The target is a PadR family transcriptional regulator.

Target sequence: MAIHDGDLELLLLTLLEGTERYGLDLAKELRGMTGGDVDLNAGTLYPALHRMEKRGWLTSDARPSPRGGHAMRYYRLSDEGGQALNAKRDAYRKWHTGLTERWGNR

Starting binder sequence: PRALENLAEFIEGMEDSELRSEADMVAEALRALADEFGDIEELDRAADRLERMVRRGASQRELRRERRRAARVLRRVARRLQ

Backbone model:
Amino acid sequence: MAIHDGDLELLLLTLLEGTERYGLDLAKELRGMTGGDVDLNAGTLYPALHRMEKRGWLTSDARPSPRGGHAMRYYRLSDEGGQALNAKRDAYRKWHTGLTERWGNR
Amino acid sequence: PRALENLAEFIEGMEDSELRSEADMVAEALRALADEFGDIEELDRAADRLERMVRRGASQRELRRERRRAARVLRRVARRLQ
């Protein structure tokens, strides 16, 4: 399933609310949350994380892997990222309300 | 194979000033794709080279060369896998 960049941003911001995660963990969580409908590969995931960090929505740091081996980069929301999450979540709720009102009134 | 092309395009579009600070993220992405497509050694080697160059303080010129090489490797692997 193809996913719009704005929808991907909302999903990633949501998964980082109140926590921090490394990139492949985010891909795993997205797959679980969407029942497999969103299967992000590294070729899509890492560019999205990079863009969001450049916008100031995320910060990150490299840490030793929990399993040993190569360091893993952990991402978290900045204050600005939290504000972006709130704004995007509000917009999504307006769409959902608008659609469900029309479906329910018809 | 689309994933490999996507990462190649991303690497090619990075600013020179970003390359050193983001090399670990690029290496992580290369390794993730290597694993996804059945432990592709070429991608793992590209990730290792990039990390070694950053550890050694390689010049920006050296890192730019490695960026081009990594993008070529990604596209070659993508063609092989179709």

All structures and outcomes here are computed predictions, and none has been tested by experiment.

What happens with D24->N, at a helix 2 position where the binder forms a salt bridge with the target's R73? Predicted binding holds steady, so the starting design remains the reference, the best design so far. The asparagine hydrogen-bonds to R73, which suggests that a neutral polar group can stand in for the charge.

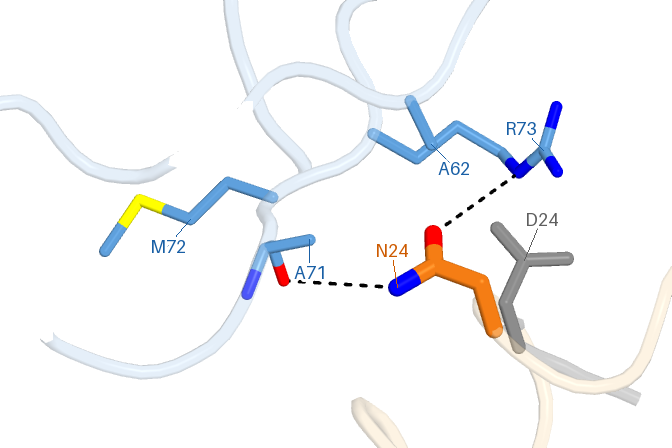
D24->N near the target's A62, M72 and R73, with the old side chain in gray, the new one in orange and target residues in blue. Only one of the repeated predictions is pictured each time, with dashes for its possible hydrogen bonds; the discussion ignores those that don't recur across predictions.

How does M25->S fare, given that this helix 2 methionine lies against the target's Y46 and H50? Predicted affinity falls sharply. Serine still touches Y46 and hydrogen-bonds to the target's R73 and Y75, but loses H50. Those bonds probably cannot make up for the missing nonpolar bulk.

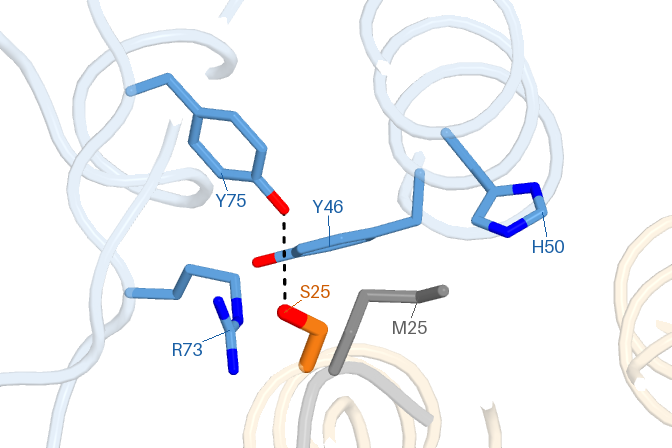
M25->S with the target's Y46, H50, R73 and Y75.

Does E5->R matter, reversing a helix 1 charge that has no lasting contact with the target? It scores level with the reference. The arginine finds no partner either.

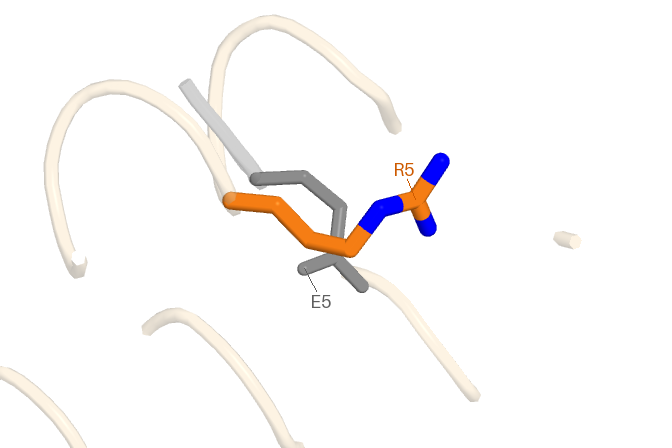
E5->R, with no target residue close enough to show.

What about L7->M + R68->D, where the helix 1 leucine grazes the target's G43 and the helix 4 arginine is off the interface? The pair is predicted to boost binding and becomes the reference. Methionine brushes the target's A42 and G43, while aspartate makes no steady contact. Elsewhere, binder E18 settles against the target's H50, and binder E36 meets the target's N41 and the backbone of A42. These contacts may explain the gain, but neither substitution can be credited alone.

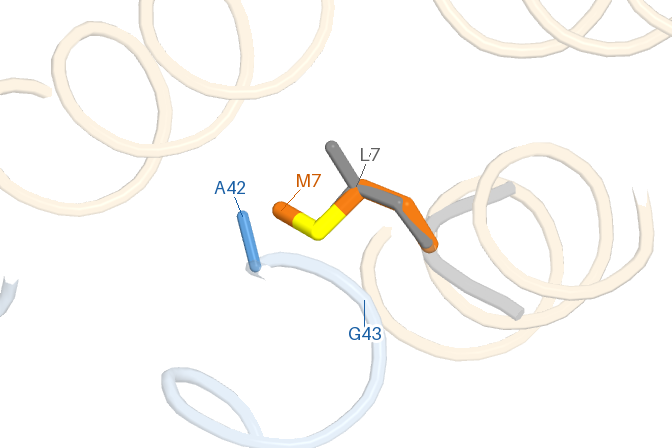
L7->M beside the target's A42 and G43.

What does D24->E do, lengthening the binder's salt-bridge partner for the target's R73? This step scores below the reference. The bridge survives, but binder E18 no longer rests on the target's H50. Since asparagine is tolerated here, length seems to matter more than charge.

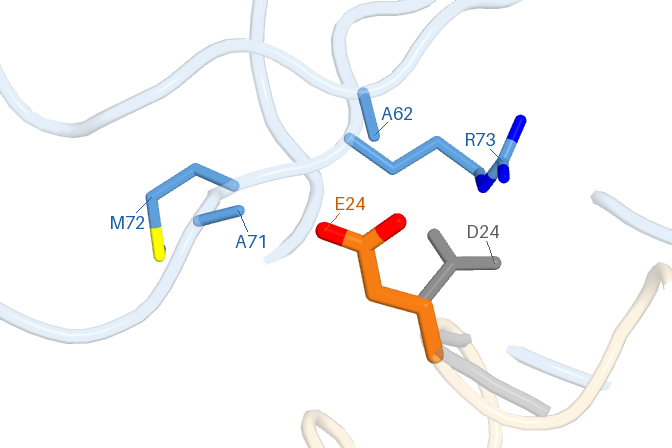
D24->E near the target's A62, M72 and R73.

How does helix 2 respond to E22->D + A29->W? The glutamate hydrogen-bonds to the target's H50 and lies near its like-charged E53, while the alanine sits against its Y46. The design is predicted to bind far worse. No reliable binding arrangement emerges, so there are no contacts to read. Tryptophan may crowd Y46, although the shorter acid could also contribute.

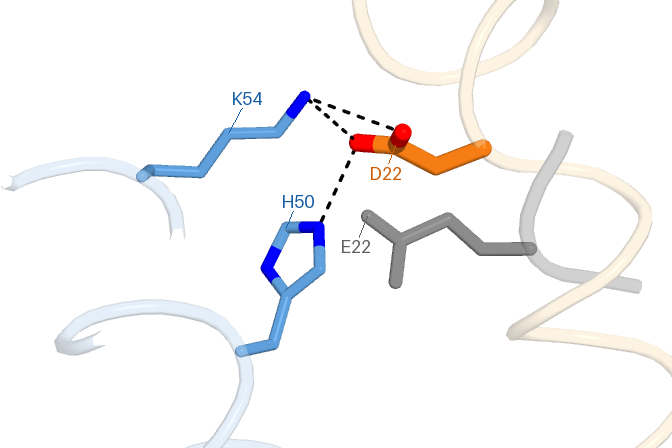
E22->D with the target's H50 and K54.

What follows from F10->H, where the helix 1 phenylalanine rests on the target's P47 and H50? It is predicted to diminish binding. Histidine keeps both contacts and adds a hydrogen bond to H50, but binder N6 loses the target's G43 and binder E18 stops packing against H50. This patch seems to prefer a nonpolar ring.

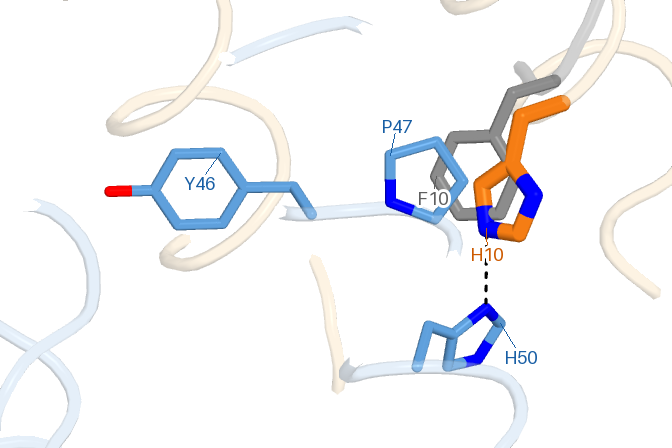
F10->H with the target's Y46, P47 and H50.

And M14->F, at a binder loop position with no steady hold on the target? Predicted affinity rises, and this design becomes the reference. The new ring lies against the target's H50, while binder E18 loses its packing there. Binder F10 also reaches the target's Y46, and binder E22 and M25 engage its R73. An aromatic ring plausibly covers the flat histidine better than a flexible methionine does.

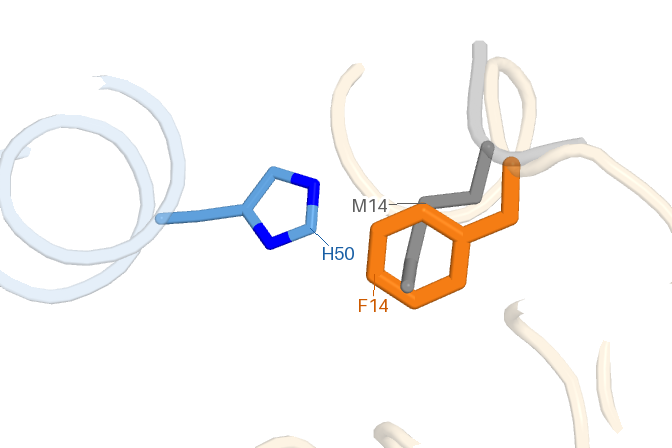
M14->F beside the target's H50.

Where does R31->L + A32->V lead in helix 2? The arginine packs against and hydrogen-bonds to the target's H70, and the alanine touches its L24. The pair scores below the reference. Leucine keeps the packing without the hydrogen bond, and valine additionally reaches the target's A42 and Y46. The lost bond or crowding by valine could be responsible.

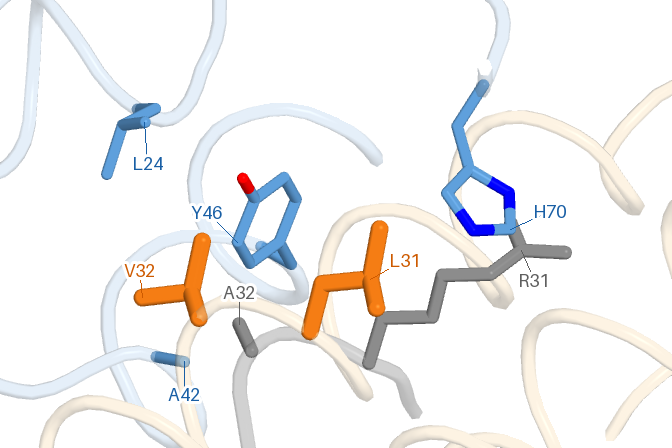
R31->L + A32->V with the target's L24, A42, Y46 and H70.

What is the effect of E28->D + R31->A, also in helix 2? The glutamate hydrogen-bonds to the target's Y46 and R73 backbone and leans on Y46 and M72, while the arginine holds the target's H70. Predicted affinity falls steeply. Aspartate keeps the Y46 bond but trades M72 and R73 for the target's Y22, and alanine hardly reaches H70. Long side chains probably suit this region, though the two effects cannot be separated.

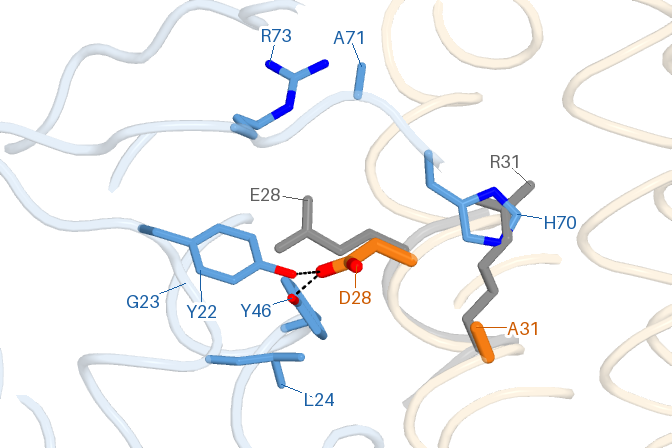
E28->D + R31->A with the target's Y22, Y46, H70 and R73.

Does E42->D + E51->D make a difference in helix 3, where the first glutamate is off the interface and the second now only skims the target's H70? Predicted binding is essentially unchanged. The shorter acids behave like the originals, so little seems to depend on their reach.

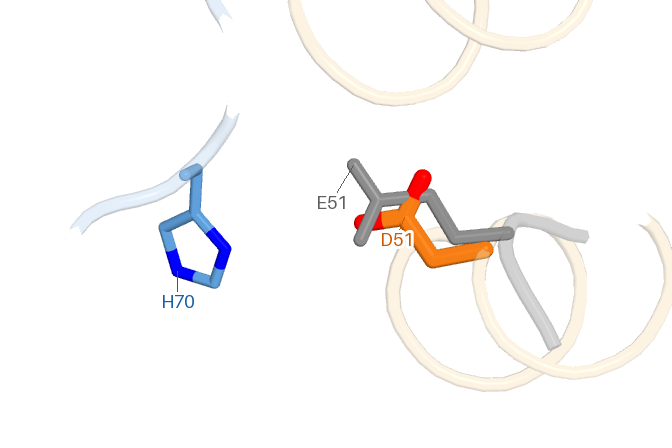
E51->D near the target's H70.

What comes of A70->I, at a helix 4 position away from the target? The design is predicted to bind worse. Isoleucine makes no steady target contact, and binder M25 regains the target's H50, so the contacts do not explain the decline.

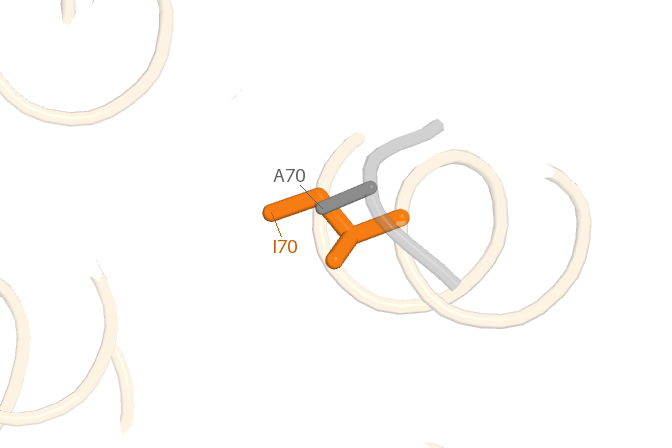
A70->I, with no target residue within drawing range.

How about D35->N, removing a helix 2 charge that has no regular partner on the target? The design scores about the same as the reference. Asparagine likewise stays out of the interface.

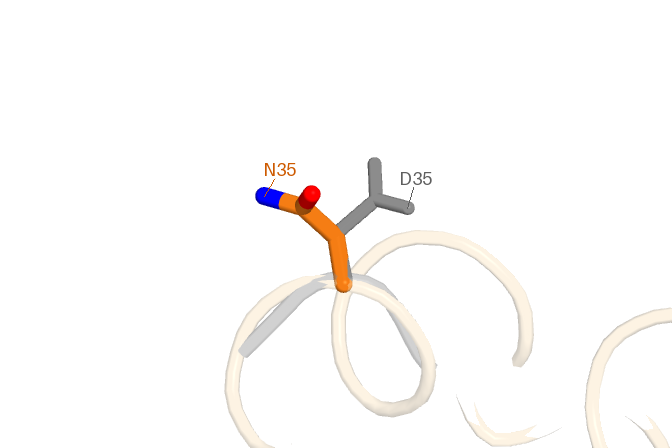
D35->N, with no target residue near enough to appear.

What does E51->D do alone, given the binder glutamate's faint contact with the target's H70? Predicted affinity stays put. The contact remains marginal, in agreement with the earlier paired step.

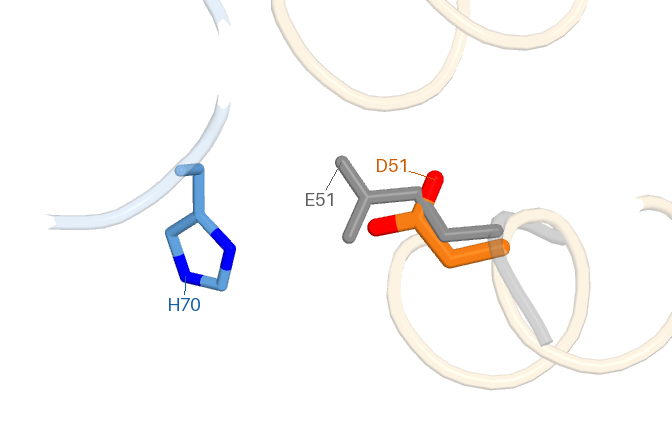
E51->D alone, beside the target's H70.

How does M25->P + A29->F turn out, when both helix 2 residues touch the target's Y46 and the methionine also meets its R73? The pair is predicted to diminish binding greatly. Proline retains both contacts and phenylalanine adds the target's A42 and L45, but binder S21 loses its backbone hydrogen bond to R73. Proline may distort the helix, and the ring, like tryptophan earlier, may be too large for position 29.

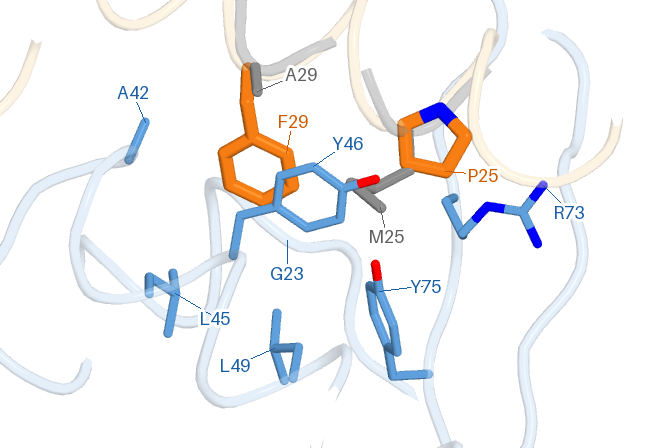
M25->P + A29->F with the target's A42, L45, Y46 and R73.

What happens with I11->V + F37->Q, in helices 1 and 2, where neither residue keeps contact with the target? The pair scores on a par with the reference. Both replacements also stay clear of the target, which probably explains the tolerance.

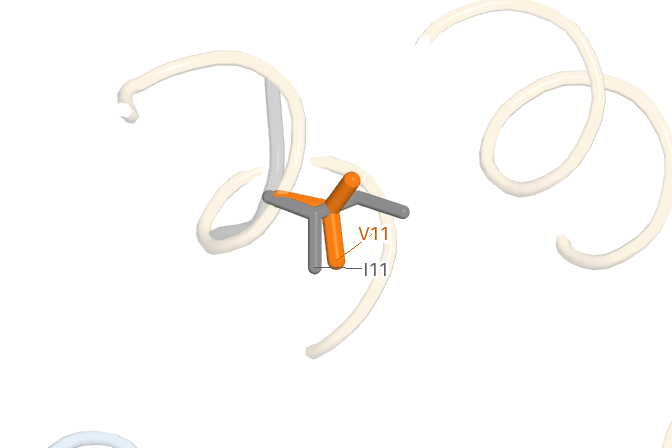
I11->V, with no target residue close enough to draw.

Does N6->D + E51->D shift anything, with the helix 1 asparagine against the target's G43 and the glutamate at the fringe of its H70? Predicted binding is much as before. Both contacts persist, and aspartate's resemblance to asparagine in shape may be enough beside the glycine.

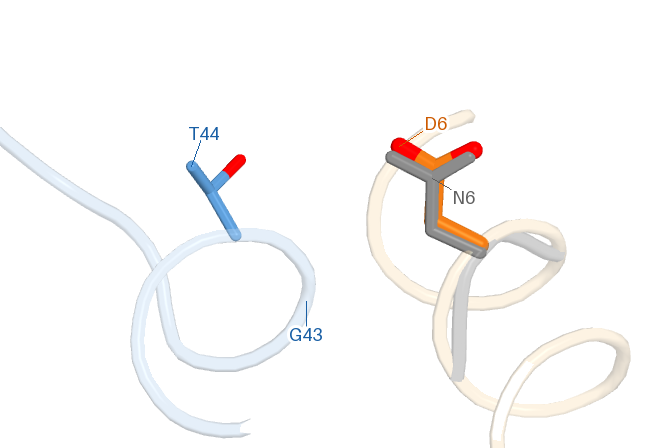
N6->D with the target's G43 and T44.

What results from N6->Y + F14->T, replacing the binder residues that rest on the target's G43 and H50, respectively? The design scores far below the reference. Tyrosine spreads over the target's G43, T44 and P47, but threonine loses H50, and binder E18 loses its hydrogen bond to that histidine. Removing the ring that helped earlier is a likely cause, though the bulky tyrosine may share the blame.

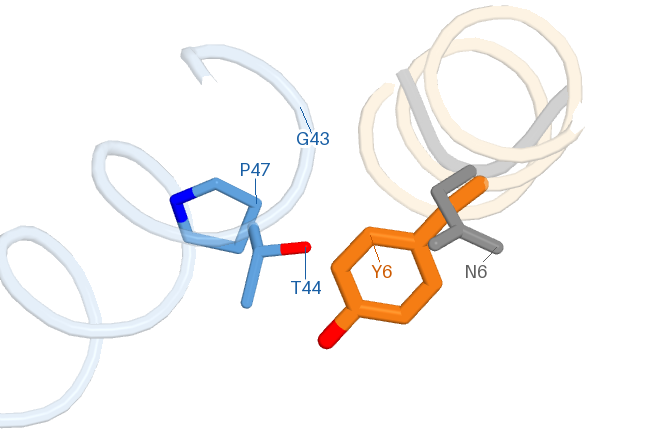
N6->Y with the target's G43, T44 and P47.

The best design overall carries forward L7->M + R68->D and M14->F, and is predicted to bind far better than the starting design.

Final binder sequence: PRALENMAEFIEGFEDSELRSEADMVAEALRALADEFGDIEELDRAADRLERMVRRGASQRELRRERDRAARVLRRVARRLQ

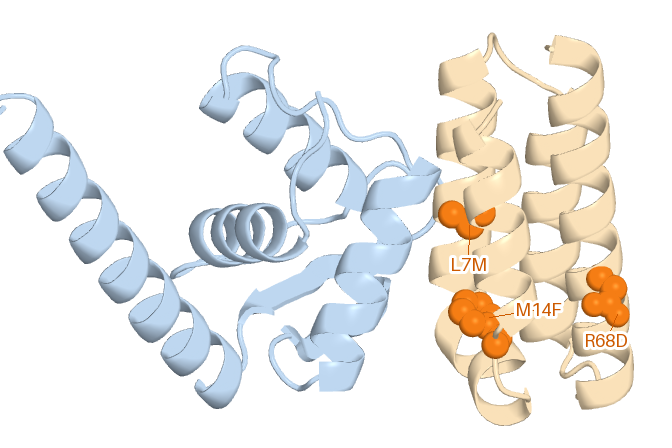
The final complex, with the target in pale blue, the binder in pale orange and side chains that differ from the start as orange spheres.

The predictions favor a binder that covers the target's Y46, P47 and H50 with nonpolar side chains: phenylalanines at binder positions 10 and 14, and methionine at 25. Small residues appear to suit binder positions 29 and 32, against the target's Y46 and L24, though larger ones were tried only in paired substitutions.

Around this core, the favored design uses polar side chains of suitable length. Binder position 24 takes aspartate or asparagine for the target's R73. Binder E28 spans the target's Y46, M72 and R73 backbone, and binder R31 holds the target's H70. Binder E18 and E22 engage the target's H50, with salt bridges to its K54 and R73, respectively, while binder N6 and E36 meet the target's loop and helix from N41 to G43.

The predictions argue against making the core small or polar, lengthening binder position 24, and placing isoleucine at 70. With less certainty, they also disfavor proline at 25, large rings at 29 and shorter side chains at 28 and 31. Most substitutions away from the interface change little, and added contacts alone are no guarantee of better predicted binding.